# Mutating a minibinder against a class III aminotransferase

The target is a class III aminotransferase from Pseudomonadota.

Target sequence: MQQQGAYLQQALHDVLGGLPYVGDTRGRGLFAGVELVCDKERKTAFDPLLKLHAAIKAQCMAHGLLVYPMGGTIDGQRGDHILIAPPFIVSRSELDFVVDTLHKVISEETHKLMRRQP

Starting binder sequence: QRVRIFLPGNLSLAQFREAMRDAREMIRNARPSDVRLHPNDGLPPRLSPEEAVRIIRDVLGDEGRALAEQLLEQYRQ

Folding the sequences together gives this model.
Amino acid sequence: MQQQGAYLQQALHDVLGGLPYVGDTRGRGLFAGVELVCDKERKTAFDPLLKLHAAIKAQCMAHGLLVYPMGGTIDGQRGDHILIAPPFIVSRSELDFVVDTLHKVISEETHKLMRRQP
Amino acid sequence: QRVRIFLPGNLSLAQFREAMRDAREMIRNARPSDVRLHPNDGLPPRLSPEEAVRIIRDVLGDEGRALAEQLLEQYRQ
């Protein structure tokens, strides 16, 4: 239990924390959160009309991962966040799948949005 | 074709049904052994295991049997 939580937190930090549009990876144990921002230094939220959280959900589903990213986490409209609370019995292989899928989807979807903004 | 479903905690009956509709799209062509449901263990569920199994069977039919068995096994432990 505690070892799997530490593994998840370290993997999220190592794999996602360096991405340009990930503002924070946080949590404790098997409760983990990933914050998405359009400017990592200023922690600027994405335009809520872009519905980044919905795009990430759909693309995760296409890769076999169903999670529920949230919008409006700052003020009811702005802020995009992914919360994951895997069960105690989760394997490291399962955690690797989650982290790798999130890396791929977040990179692709944020790159698409930022390419559309001159 | 790995399918992994991570549910939010504390789902209502309606929210769980919606989650199973999302899952239905993903498992349509997946083998039962490739599908795993991961309910949130850190929060008390708003649904009994029996209610959740009924919804899985209602929404997913026979294709939901593996998910129902996984859910019941988690609550036995």

Every structure and every effect on binding described here comes from computation, not from experiment.

## Step 1

Problem: Is predicted binding preserved, improved, or reduced following the binder mutations P8A, R36V and H38V?

Solution: Greatly reduced. Originally, binder P8 rests against target Y68, binder R36 forms a salt bridge with target E94, and binder H38 touches target P87 and hydrogen-bonds to E94. The variant cannot be placed reliably on the target, so its contacts are unknown and no single mutation can be blamed. The starting sequence remains the working design.

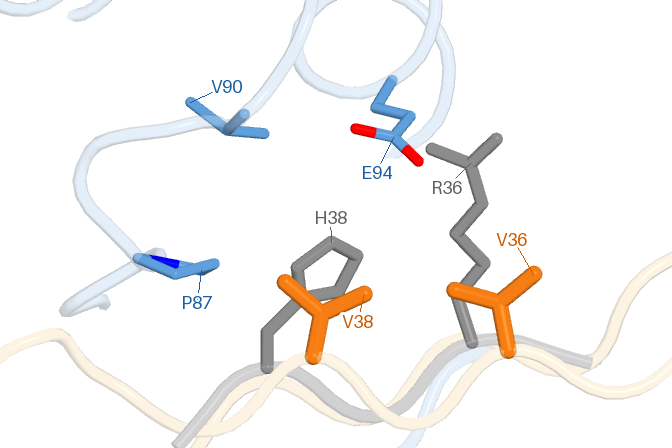
Binder H38V and R36V near target P87, V90 and E94, with old side chains gray, new ones orange and target residues blue. Dashes in these pictures mark polar contacts in a single prediction; the text counts only contacts that most of the models share.

## Step 2

Problem: What is the verdict on D41Y?

Solution: Neutral for predicted binding. Binder D41, in a loop, has no stable target contact, and tyrosine only grazes target A85 and P87. The ring probably buries too little surface to matter. The working design keeps D41.

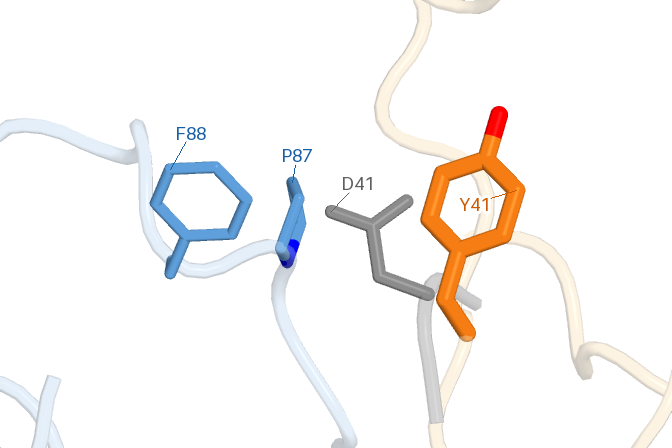
Binder D41Y near target P87 and F88.

## Step 3

Problem: Does H38F give tighter, looser, or the same binding?

Solution: Tighter, in the model. On the binder's second strand, phenylalanine gives up histidine's hydrogen bond to target E94, but still lies against P87 and E94 and now reaches target V90. Covering the nonpolar proline and valine of this target loop appears to be worth more than the polar bond. H38F enters the working design.

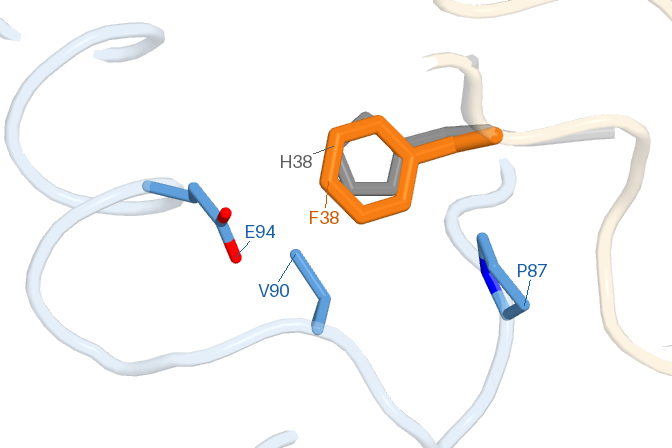
Binder H38F with target P87, V90 and E94.

## Step 4

Problem: Relative to the working design, is the R2K, R4V, R36K variant a tighter or a looser binder?

Solution: Neither; predicted affinity is about the same. Binder positions 4 and 36 lose their salt bridges to target E94, and binder K2 lacks arginine's hydrogen bond to the backbone of target S93. Meanwhile, binder V4 picks up target L65 and binder F6 picks up target I84, so nonpolar gains may offset polar losses. The mutations are not kept.

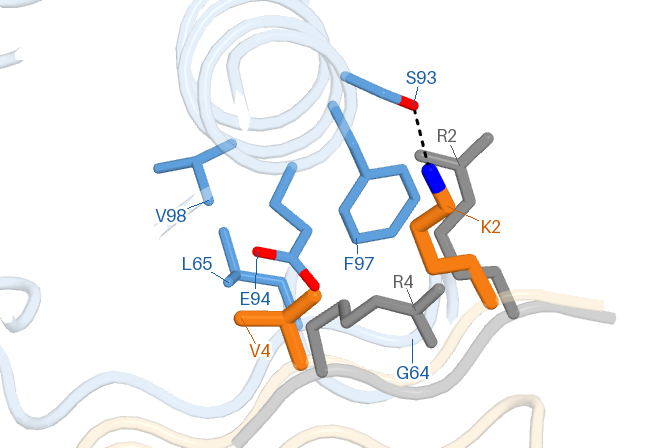
Binder R4V and R2K with target L65, S93, E94 and F97.

## Step 5

Problem: Does combining R4A, A19R and P39F cost us anything in binding?

Solution: No, it gains predicted binding. Binder A4 loses the salt bridge to target E94 but retains the backbone hydrogen bonds to target G64 and L66, which need no long side chain. Binder R19, like the alanine before it, meets target Y68, while binder F39 only skims target A85 and P87.

Nearby, binder R36 settles against target E94, binder F38 reaches target I89, and binder N40 hydrogen-bonds to the backbone of target A85, although binder D22 leaves target L66. A better seated second strand may explain the gain, but no one mutation can be credited. All three are carried forward.

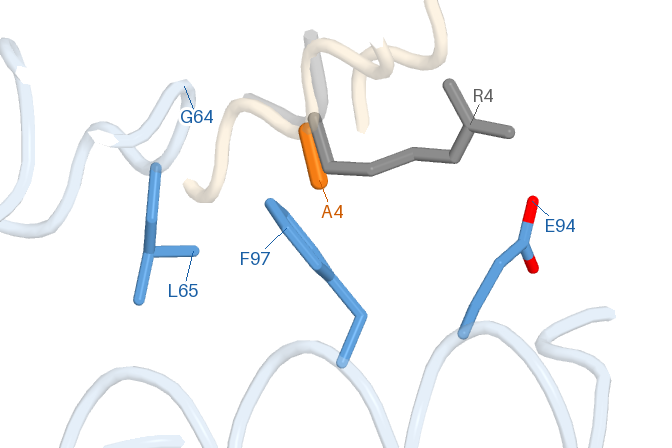
Binder R4A with target G64, L65, E94 and F97.

## Step 6

Problem: How does R36K alone affect affinity for the target?

Solution: Predicted affinity decreases. Lysine preserves the salt bridge with target E94 but not arginine's packing against it, and binder P8 loses target Y68. Charge alone seems insufficient in this design, where arginine's broad, flat end may fit better. Binder R36 stays.

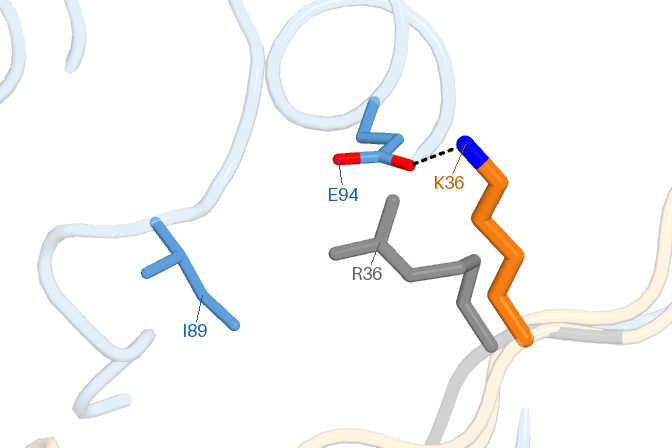
Binder R36K with target I89 and E94.

## Step 7

Problem: Is binding preserved, improved, or reduced following A4S and R19Y?

Solution: Reduced, by prediction. Binder S4 adds a hydrogen bond to target E94, and binder Y19 maintains contact with target Y68. However, binder F38 and Q74 both lose target I89. The new bond may not repay that lost nonpolar contact, and neither mutation is adopted.

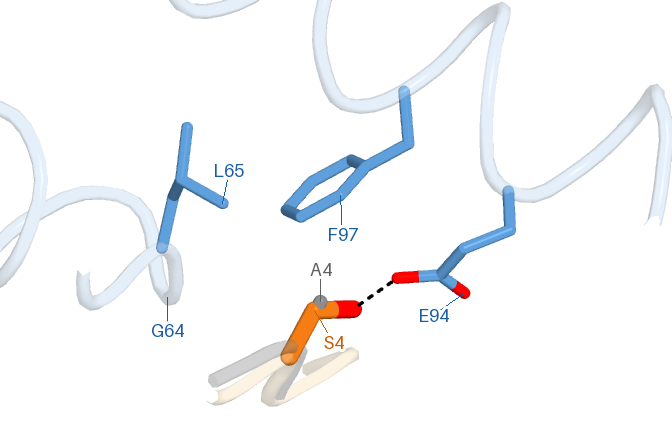
Binder A4S with target G64, L65, E94 and F97.

## Step 8

Problem: What is the verdict on F39I?

Solution: Strongly detrimental to predicted binding. Binder F39 only brushes target A85 and P87, and isoleucine still brushes P87, so direct contacts hardly explain the drop. Elsewhere, binder P8 loses target Y68 and binder F38 loses target I89, suggesting that the ring helps position other residues. The working design retains F39.

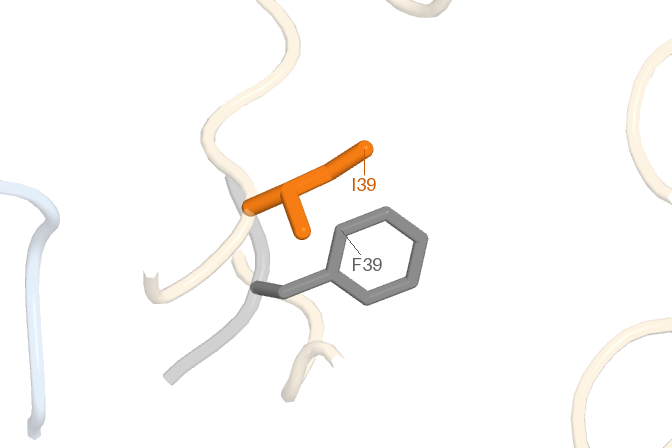
Binder F39I, with no target residue near enough to be drawn.

## Step 9

Problem: Do R2K, R19H and R36L together give tighter, looser, or the same binding?

Solution: Much looser, as modelled. Binder H19 gains a hydrogen bond to target Y68, but binder K2 loses the one to the backbone of target S93, and uncharged binder L36 cannot form a salt bridge with target E94. Binder F38 also comes away from target I89 and E94, and binder D41 loses a backbone bond to target A85. The losses plausibly add up, and the set is dropped.

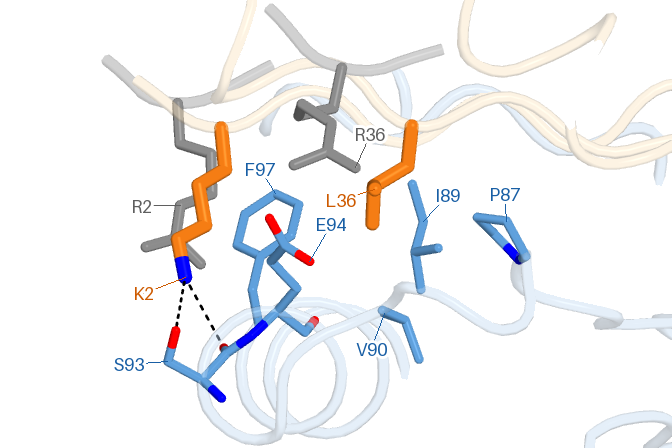
Binder R2K and R36L with target I89, S93, E94 and F97.

## Step 10

Problem: Relative to the working design, is the L13R, A23V variant a tighter or a looser binder?

Solution: It is predicted to be tighter. Both sites lie on the binder's first helix, and their own contacts do not explain the result: position 13 has no lasting target contact, and position 23 only grazes target L66, before and after. Along that helix, though, binder D22 regains target L66 and binder E25 meets target M61, so the helix may sit more snugly. Both mutations join the working design.

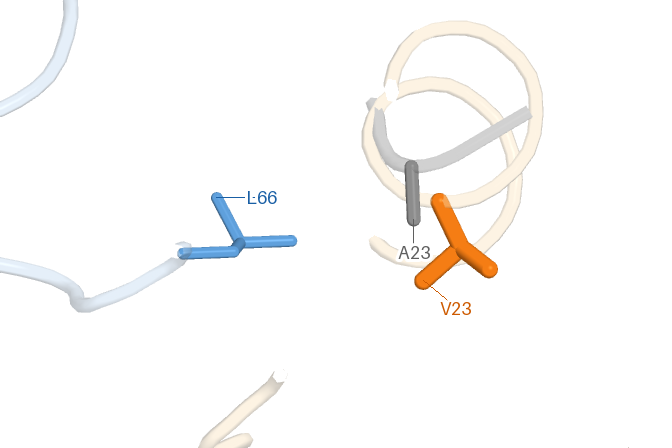
Binder A23V beside target L66.

## Step 11

Problem: Do R2S and L7I cost us anything in binding?

Solution: Yes, much predicted binding is lost. Binder R2 hydrogen-bonds to target S93 and lies against F97, whereas the short serine makes only glancing contacts. Binder L7 rests on target Y68, but isoleucine, branching nearer the backbone, merely skims target L66. Binder F38 and N40 also lose target I89 and A85, respectively. Reach and shape may both matter, and neither mutation is kept.

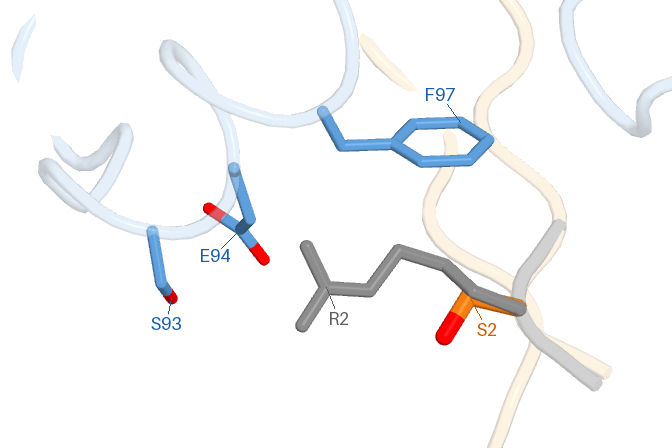
Binder R2S with target S93, E94 and F97.

## Step 12

Problem: What effect do I5V and M26L have on affinity?

Solution: Computed affinity decreases. Binder V5 still touches target L66, with a smaller side chain. Binder M26 spans target M61, G64, L65 and L66, while leucine misses L65. Although binder R2 gains packing with target S93, the pair probably fills this hydrophobic patch less well. The working design is unchanged.

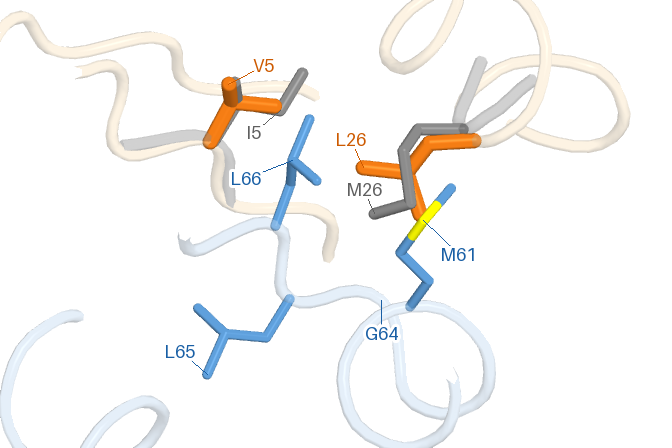
Binder M26L and I5V with target M61, G64, L65 and L66.

## Step 13

Problem: Is binding preserved, improved, or reduced following D22E and F39Y?

Solution: Sharply reduced in the prediction. Binder E22 keeps the salt bridge to target K57 and the hydrogen bond to Y68, but the longer side chain leans on target M61 instead of L66. Binder Y39 has no stable target contact, and binder P8, E25 and F38 lose target Y68, M61 and I89, respectively. Either mutation could be disturbing the fit, and both are discarded.

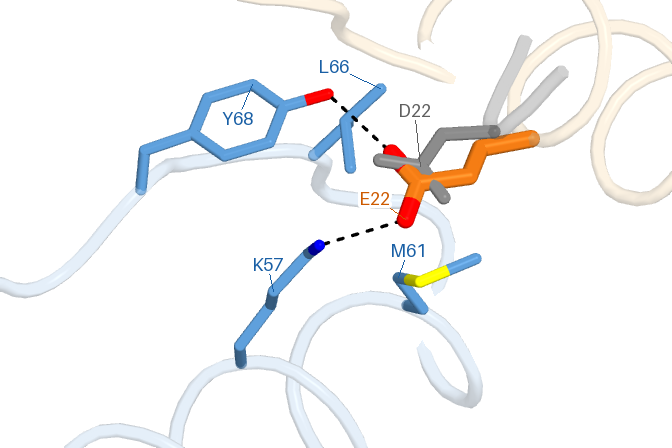
Binder D22E with target K57, M61, L66 and Y68.

## Step 14

Problem: What is the verdict on R2E, R19M and F38L together?

Solution: Highly detrimental to modelled binding. Binder E2 loses the hydrogen bonds to target S93 and brings a negative charge near target E94. Binder L38 holds only target P87, where phenylalanine also covers I89, V90 and E94. Binder M19 still meets target Y68, though binder L7 no longer does. Charge repulsion and lost coverage are both plausible causes. The working design stands.

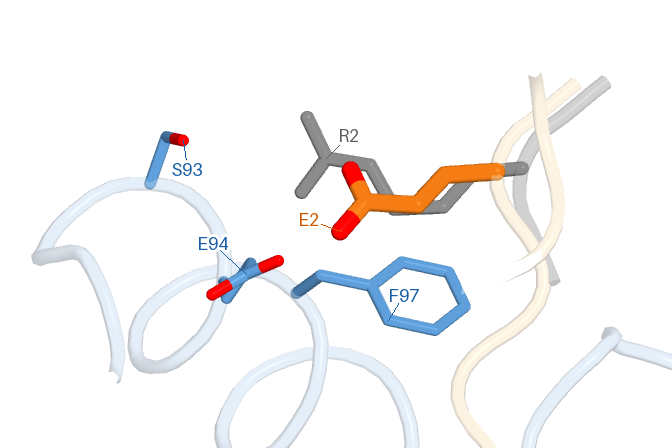
Binder R2E with target S93, E94 and F97.

## Step 15

Problem: Do A4R, R19A and D62E give tighter, looser, or the same binding?

Solution: About the same, as computed. Binder R4 restores its salt bridge with target E94, binder A19 scarcely reaches target Y68, and binder position 62 makes no lasting target contact either way. A gain and a loss may cancel, or each may simply be small. None is carried forward.

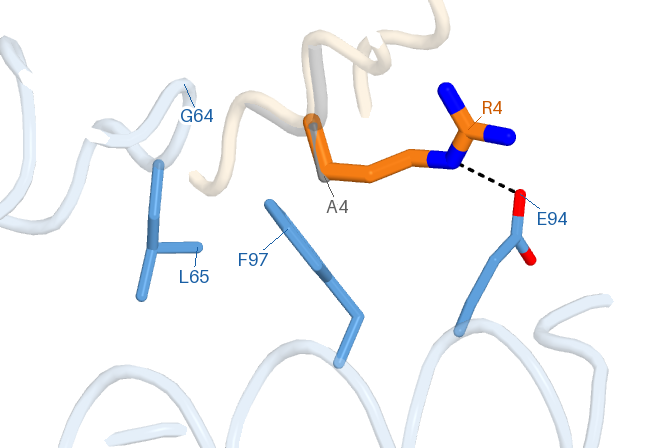
Binder A4R with target G64, L65, E94 and F97.

## Step 16

Problem: Relative to the working design, is the R19F, D22E variant a tighter or a looser binder?

Solution: It is predicted to be far looser. Binder F19 touches target L66 as well as Y68, while binder E22 again trades target L66 for M61, and binder E25 again loses M61. The repeat of step 13's pattern casts suspicion on the longer acid, although D22E is not tested alone. Both mutations are set aside.

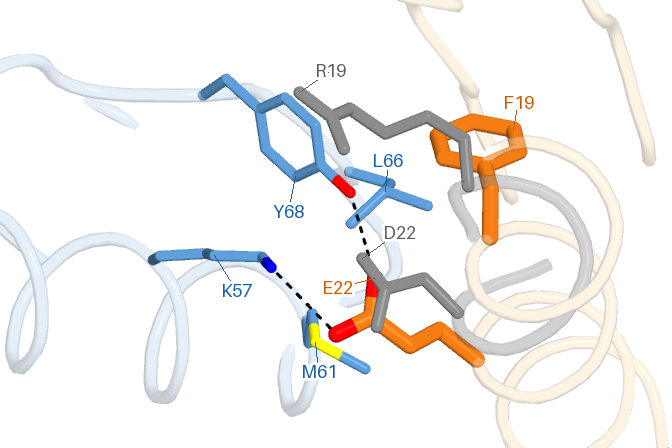
Binder D22E and R19F with target K57, M61, L66 and Y68.

## Step 17

Problem: Does combining F6M, E25L and R36L cost us anything in binding?

Solution: Yes, the expected loss is large. Binder F6 nestles among target L65, V67, P86 and V98; methionine keeps the backbone bond to target L66 but packs against only V67 and I84. Binder L25 hardly reaches target M61, and binder L36 forfeits the salt bridge to target E94. Binder F38 also exchanges target I89 for P86, and binder D41 loses its backbone bond to target A85. The missing ring and charge may both contribute, and the set is not adopted.

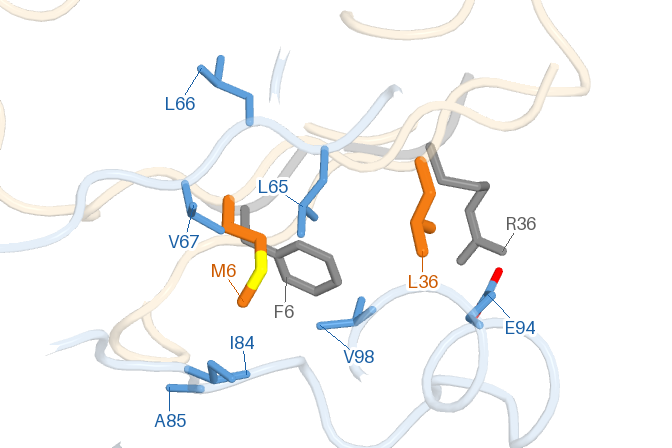
Binder F6M and R36L with target L65, V67, I84, E94 and V98.

## Step 18

Problem: How do R19M, E25Y and F38V affect affinity?

Solution: Predicted affinity falls steeply. Binder M19 and Y25 preserve the contacts with target Y68 and M61, respectively, though binder L7 loses Y68. Binder V38 touches target P86 and P87 but gives up I89, V90 and E94. As with leucine in step 14, an aliphatic side chain seems unable to replace the ring, but the other mutations may share the blame. None is kept.

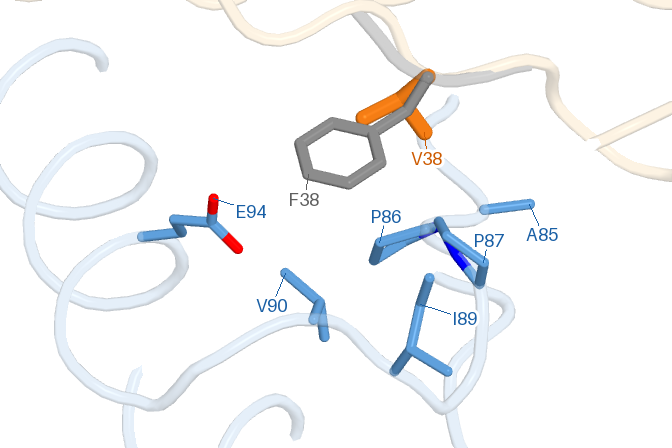
Binder F38V with target P86, P87, I89, V90 and E94.

## The resulting design

The best design is the working design reached in step 10. It carries R4A, L13R, A19R, A23V, H38F and P39F, has a confidently modelled interface, and is predicted to bind far better than the start.

Final binder sequence: QRVAIFLPGNLSRAQFRERMRDVREMIRNARPSDVRLFFNDGLPPRLSPEEAVRIIRDVLGDEGRALAEQLLEQYRQ

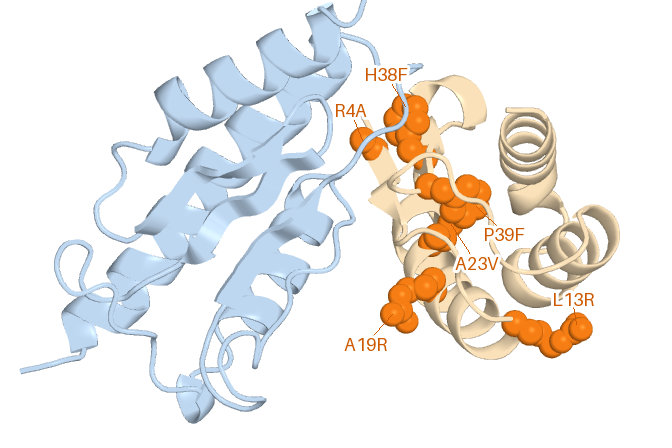
The whole final complex, with the target pale blue, the binder pale orange and side chains that differ from the start as orange spheres.

## What this target wants from a binder

The predictions favor a binder strand whose backbone pairs with target G64 and L66 through positions 4 and 6, with some freedom in the side chain at 4. They also favor phenylalanine at three binder sites: F6 among target L65, V67, P86 and V98; F38 across target P87, I89 and V90; and F39, which seems to act indirectly. Single mutations support the choices at 38 and 39, whereas the case for F6 rests on a combined change.

Around this core, the favored design sets binder R2 against target S93 and F97, binder R36 against target E94, and the short acid D22 against target K57 and Y68. Binder I5 and M26 cover the hydrophobic patch around target L66, while binder L7, P8 and R19 gather around target Y68.

The predictions argue against replacing those rings with aliphatic side chains, placing a short or acidic residue at binder position 2, removing the charge at 36, or lengthening the acid at 22, though most of that evidence comes from grouped mutations. Even a conservative swap such as R36K can weaken predicted binding, and an added hydrogen bond is no assurance of a gain when packing is lost elsewhere.